# Designing a minibinder against the tail terminator

This site on the tail terminator protein is mostly a face of β-strands bordered by loops, where greasy side chains lie among amides and hydroxyls. A helical binder has to cover the nonpolar surface without leaving polar groups buried and unpaired. All structures and binding effects here were computed, not observed.

Target sequence: MADYRTVGAHQINKWLWSKLKTYEYKPGVKAFADYKDSGNPTGYAVTPIIPNFQTAQITTITKNQSPYIVYNYVQNPYDSEWWMCREQCAYMIYDGNEERLRGIQNYMADLLKRMDWTARDLNYSGTVASNFDFKYVRLVATSGPDDLGEEVEDVNPAAMVVINYEYTVDMNTAEGNGMRV

Starting binder, 75 residues: HISRREIRRMARAIRELFREGYISRRDRRRLSRALRRLANGDFESDEEYEEALTELRGNLAFFQRLRRFMRRARR

Predicted complex (target, then binder):
């Protein structure tokens, strides 16, 4: 049912990465400094917000204990109207550095907890497709960081951020031809 | 190779995740198909088997941690 172009989580992820790639968890120190898209010419080429079912591509990143985020969403299209979508998205943040992990989690939560203000940021960001109109973003829960290293030596510590949100997607309206700016 | 008992535990876990709303019907099908492939043992090499097992365990661990957290938060 859900097309990549119609999935709210994918739009939120593009926006999140636009914020995370420059985030500094300490003065002058980028949290995602190991990534090419954060300004490291020899860094990892992949964007580190990855679907749960596609984690095989991050084996090197896991071995280096660099930060990355795994997500999954559950979509309830057609909840009230065929064009009104509700989703819940869970983000699992992995990082071998506890200070950096806590910084990333707190920054994401701060970005995502502001309801209609977060929705406004998304809608006018320039990174979210103009035919999406987010109504709100609600921070549902945060958890961790959990230190799994002592129990499972090859697993980075992890923290979780869970949100739910509603949006519309204008797929068929001729009146809505213009880009939202 | 994983035991029949572990296969049954994973199958139960997948059903509970779906019933509680943590995975979609599509996710349930993906996880169930992966589990059945492991149960049948129809792999060209032990490496392919271990990769598939590792992937399934990782996918499930994500959802099991999510469920654990959400249950605790509801108390």

The starting binder met the target through its second and third helices. Each mutant was made from, and compared with, the best design so far, called the incumbent.

## 1. Asn59→Leu

Predicted binding for the Asn59→Leu mutant was far weaker than for the incumbent. Binder Asn59, in helix 3, had rested against target Phe53 and hydrogen-bonded through its backbone to target Asn52. The mutant could not be placed reliably. Leucine keeps that backbone, so the loss may reflect a preference for a polar side chain beside this loop.

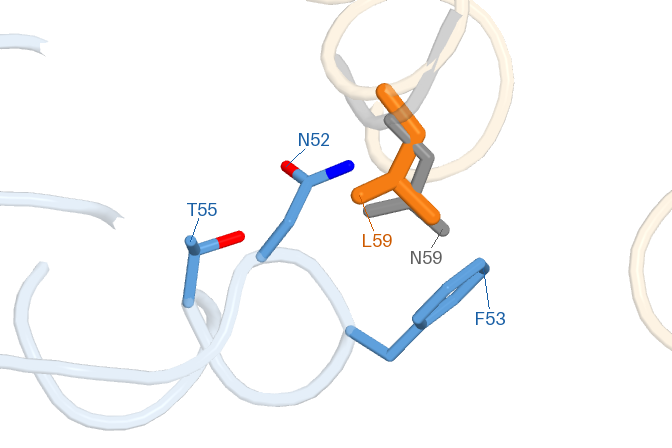
Asn59→Leu laid onto the earlier pose near Asn52 and Phe53, with the old side chain gray, the new one orange and target residues blue. Only one of the repeated predictions is pictured each time, with dashes for its possible hydrogen bonds; some don't hold up in repeat predictions, and the text doesn't count them.

## 2. Leu66→Arg

The Leu66→Arg change seemed to hurt predicted binding badly. Binder Leu66, in helix 3, had lain on target Ala90 and Met160, and with arginine no dependable pose emerged. Pressing a charge onto that nonpolar patch probably cost too much in lost hydration.

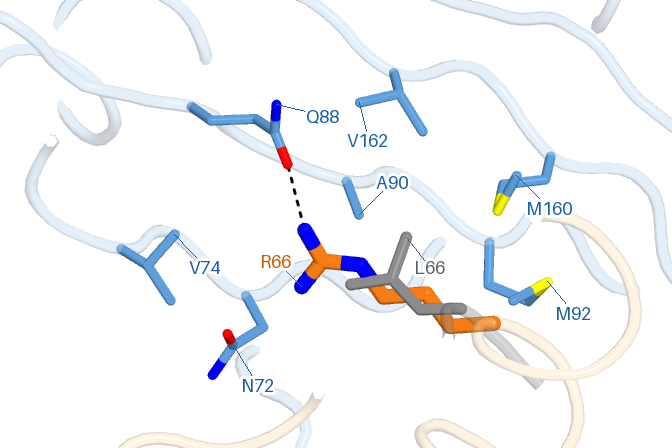
Leu66→Arg near target Ala90, Met160 and Val162.

## 3. Phe63→Asn

With Phe63→Asn, the prediction was looser binding. The binder's ring, also in helix 3, had touched target Phe53 and Asn72. The mutant's placement was uncertain, but a small amide would presumably replace little of that aromatic packing.

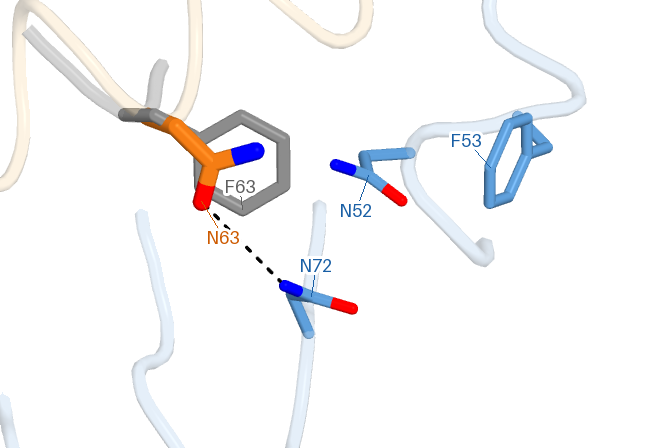
Phe63→Asn beside target Asn52, Phe53 and Asn72.

## 4. Asp27→Glu

Computed binding for Asp27→Glu fell below the incumbent's. Binder Asp27, in helix 2, had sat against target Phe53, and the mutant gave no trustworthy pose. Glutamate keeps the charge and adds a methylene, which suggested that reach mattered here.

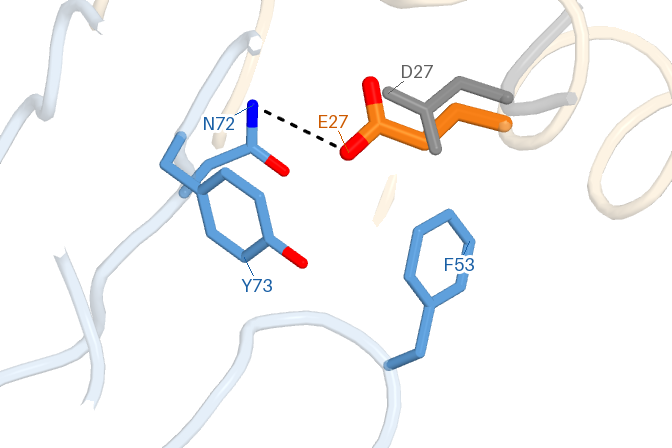
Asp27→Glu near target Phe53 and Asn72.

## 5. Phe69→Thr

The Phe69→Thr change was predicted to help greatly. In helix 3, the binder's phenylalanine had contacted only target Ser143. Threonine nestled against target Ala141, Thr142, Ser143 and Met160, and hydrogen-bonded to Ser143. Elsewhere, binder Phe62 reached target Met160, binder Leu66 reached target Val162, and binder Met70 reached target Val140.

The bulky ring may have held the helix off the sheet, while threonine let it settle and offered the serine a polar partner. This mutant became the incumbent, and subsequent changes were built on Thr69.

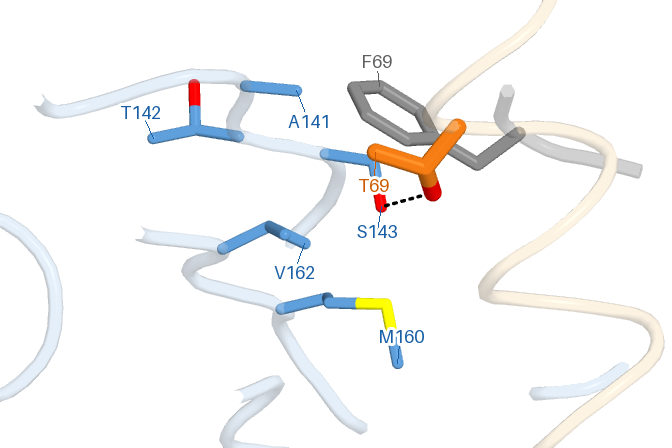
Phe69→Thr alongside target Ala141, Thr142, Ser143 and Met160.

## 6. Arg57→Trp

Introducing Arg57→Trp left modelled binding about steady. Neither side chain at this helix 3 position kept a lasting hold on the target, which probably explained the tolerance. Binder Arg65 gained a hydrogen bond to the backbone of target Gly144, and binder Arg72 met target Asp147, without evident benefit.

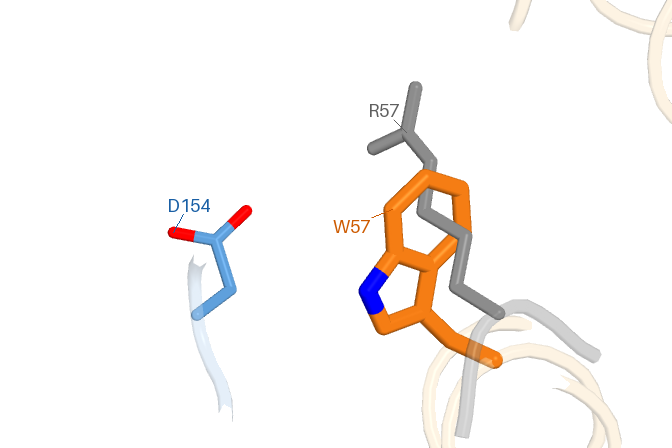
Arg57→Trp shown with target Asp154.

## 7. Phe62→Asn

Expected binding for Phe62→Asn was much weaker than for the incumbent. Binder Phe62, in helix 3, had spread across target Asn52, Val70, Tyr71, Asn72, Ala90, Met92 and Met160. Asparagine instead hydrogen-bonded to target Asn52 and Tyr94. Binder Phe63 picked up target Asn52, but binder Asp27 lost a hydrogen bond that it made to target Asn72 in the incumbent. The new polar contacts apparently could not repay the loss of a broad, buried ring.

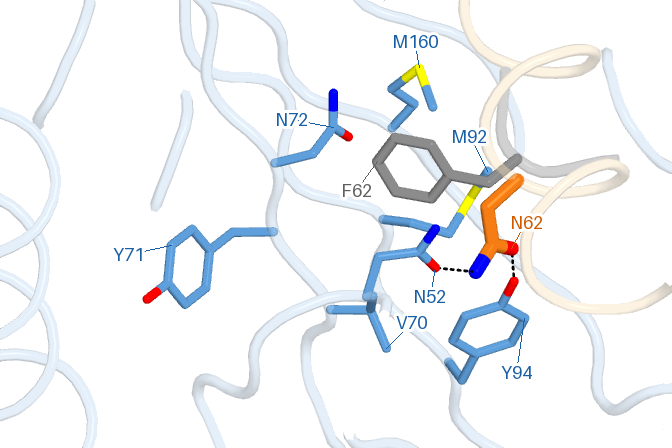
Phe62→Asn among target Asn52, Val70, Asn72, Met92 and Tyr94.

## 8. Ala73→Thr

The Ala73→Thr change seemed to do little to predicted binding. Near the end of binder helix 3, both residues leaned on target Ala141. There appeared to be room for threonine, but its hydroxyl found no new partner.

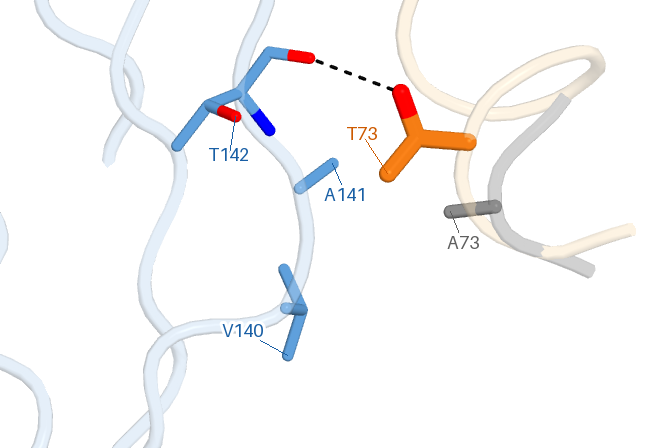
Ala73→Thr beside target Val140, Ala141 and Thr142.

## 9. Ala61→Val

With Ala61→Val, computed binding stayed roughly where it was. The alanine in binder helix 3 had no consistent target contact, and valine only grazed target Val152. So light a touch probably buried too little surface to matter.

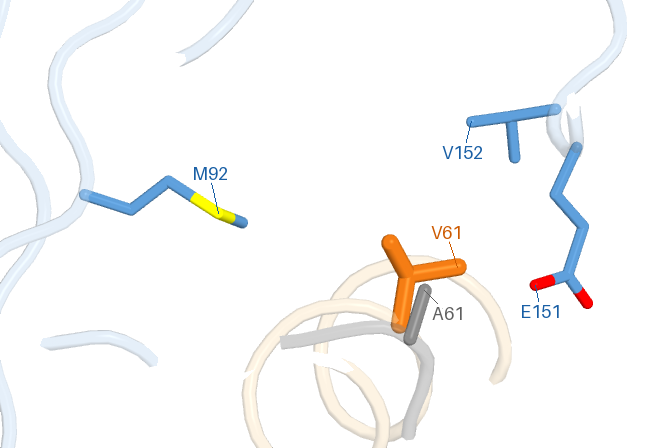
Ala61→Val near target Met92, Glu151 and Val152.

## 10. Asn59→Gln

Predicted binding for Asn59→Gln was stronger than for the incumbent. Like the asparagine, binder Gln59 lay against target Asn52 and Phe53 and hydrogen-bonded to Asn52 through its backbone. Binder Arg65 gained a bond to the backbone of target Gly144, but that had also appeared in mutant 6 without benefit, so the contacts did not settle the cause.

Glutamine keeps the amide that leucine lacked and generally suits a helix better than asparagine, either of which may have contributed. This mutant, carrying Phe69→Thr/Asn59→Gln, became the incumbent.

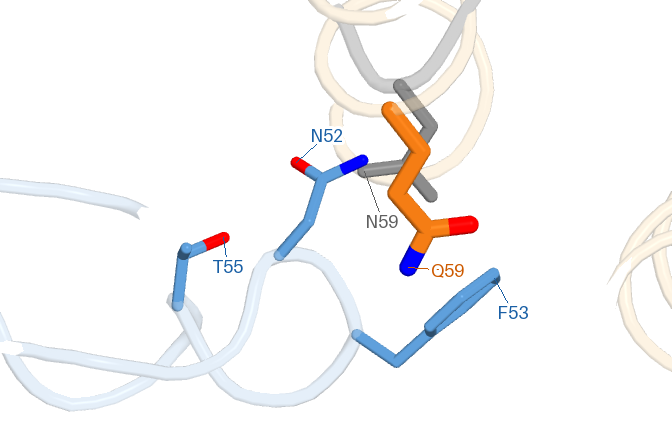
Asn59→Gln next to target Asn52, Phe53 and Thr55.

## 11. Asp27→Thr

The Asp27→Thr change was computed to hurt severely. Binder Asp27 had touched target Phe53 and hydrogen-bonded to target Asn72, whereas threonine held neither. Binder Leu31 and Phe63 also came away from Phe53, and binder Arg65 lost its bond to target Gly144. Taken with the glutamate result, this suggested that a short carboxylate helped position helix 2.

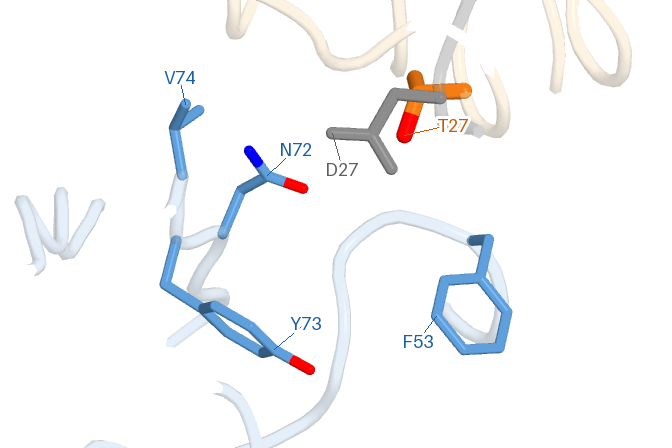
Asp27→Thr near target Phe53, Asn72 and Tyr73.

## 12. Gly58→Phe

Introducing Gly58→Phe gave essentially unchanged predicted binding. The glycine in binder helix 3 had only brushed target Asn52, while the ring reached target Thr55, Val70 and Tyr94. Binder Arg65 lost its bond to target Gly144. The added packing may have been offset by small adjustments elsewhere, and the incumbent kept its glycine.

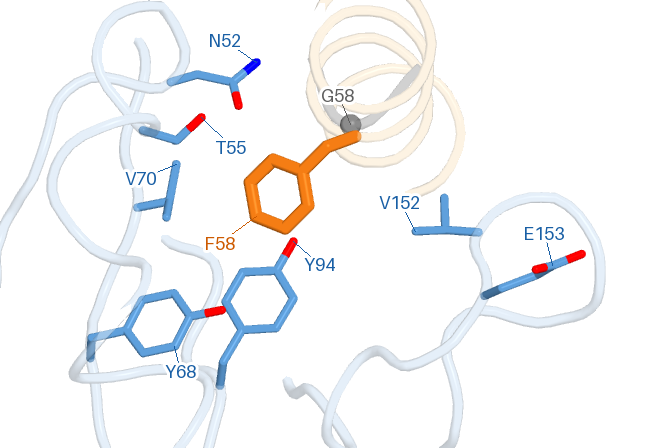
Gly58→Phe near target Thr55, Val70 and Tyr94.

## 13. Thr69→Lys

Modelled binding for Thr69→Lys was far below the incumbent's. Binder Thr69 had fitted along target Ala141 to Ser143. Lysine kept a hydrogen bond to Ser143, stretched across target Met92, Leu148 and Met160, and bonded to the backbone of target Gly144 and Ala158.

The pose shifted, however. Although binder Met70 gained target Met160, binder Asp27 and Leu31 left target Phe53, and binder Phe62 left target Ala90. Like phenylalanine, lysine was probably too large to let the rest of the interface seat well.

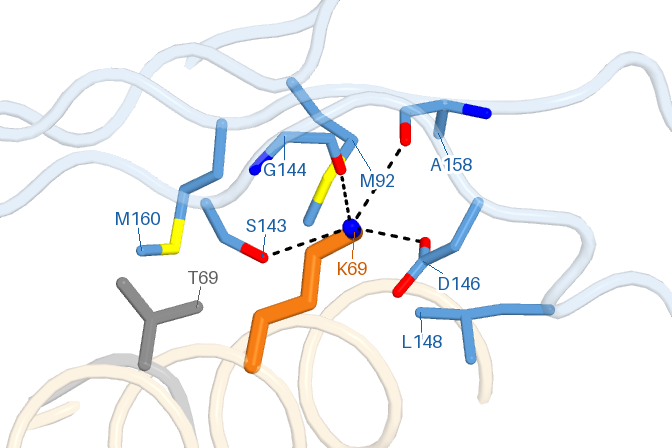
Thr69→Lys among target Met92, Ser143, Gly144, Ala158 and Met160.

## 14. Phe62→Ile

The Phe62→Ile change seemed to weaken predicted binding sharply. Of the ring's wide footprint, isoleucine retained only target Met92. Binder Asp27 and Gln59 lost their hydrogen bonds to target Asn72 and Asn52, respectively, and binder Leu31 slipped off target Phe53. With asparagine also disfavored, the position appeared to need the size and flat shape of a ring as well as hydrophobicity.

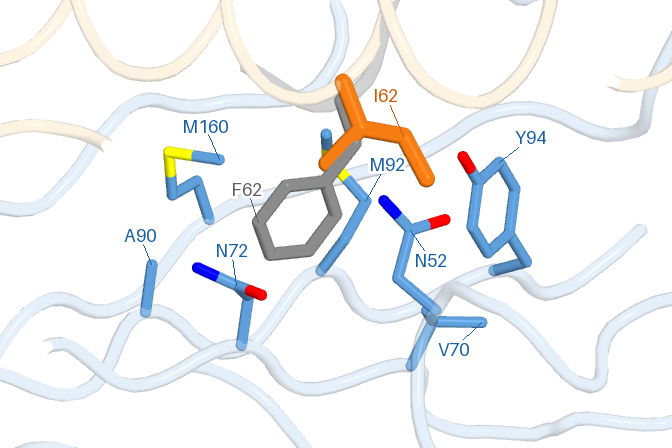
Phe62→Ile among target Val70, Ala90, Met92 and Met160.

## 15. Leu31→Tyr

With Leu31→Tyr, the prediction was much looser binding. Leu31, in binder helix 2, had rested on target Phe53, but tyrosine merely skimmed target Asn52. Binder Asp27 and Arg30 both lost Phe53, and Asp27 lost its bond to target Asn72. A new salt bridge from binder Arg57 to target Glu153 did not compensate. The larger side chain probably disrupted the cluster around Phe53.

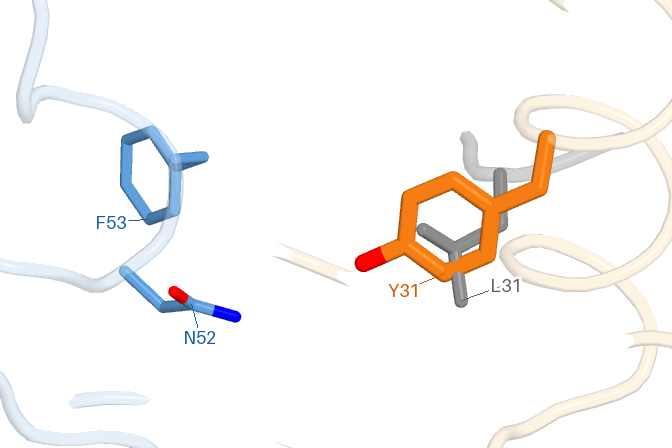
Leu31→Tyr beside target Asn52 and Phe53.

## 16. Arg65→Ser

Computed binding for Arg65→Ser was about level with the incumbent's. Binder Arg65, in helix 3, had lain on target Met92 and Met160 and hydrogen-bonded to target Ser143 and the backbone of Gly144 and Ala158. Serine made only glancing contact with target Met92, Leu148 and Met160, while binder Arg68 gained a bond to the backbone of target Asp147. That bond may have compensated, or Arg65's bonds may barely have repaid the cost of immobilizing and dehydrating it.

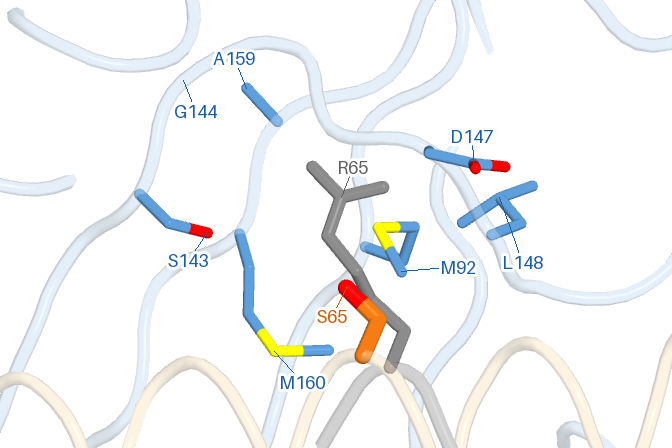
Arg65→Ser near target Met92, Ser143, Gly144 and Met160.

## What the predictions favor for this target

The best design overall was mutant 10, carrying Asn59→Gln/Phe69→Thr. Its interface was modelled with confidence, and its predicted binding was far stronger than the starting binder's.

Final sequence: HISRREIRRMARAIRELFREGYISRRDRRRLSRALRRLANGDFESDEEYEEALTELRGQLAFFQRLRRTMRRARR

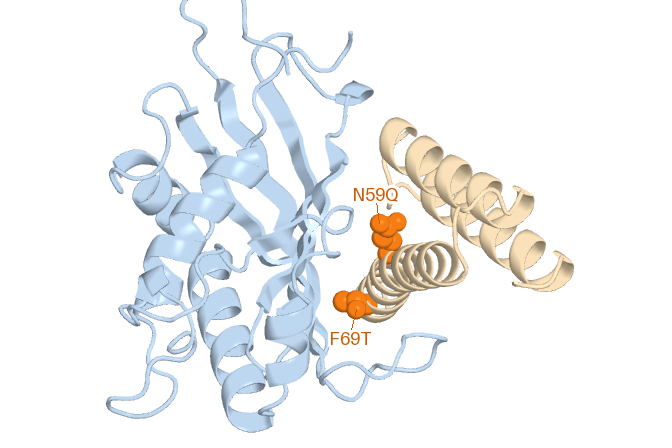
The final complex, with the target pale blue, the binder pale orange and the side chains that differ from the start as orange spheres.

On the target's sheet, the predictions favored a broad aromatic ring at binder position 62, a nonpolar leucine at 66 over target Ala90 and Met160, and a small, hydrogen-bonding threonine at 69 beside target Ser143. Around target Phe53, they favored binder Asp27, Leu31 and Phe63, with an amide at 59, preferably glutamine. Binder positions 57, 58, 61, 65 and 73 tolerated the changes tried, with no clear gain.

The predictions argued against charge at binder position 66, extra bulk at 31 or 69, leucine at 59, and giving up the short carboxylate at 27 or the rings at 62 and 63. New hydrogen bonds and salt bridges did not make up for disturbed packing on the target's sheet or around its Phe53.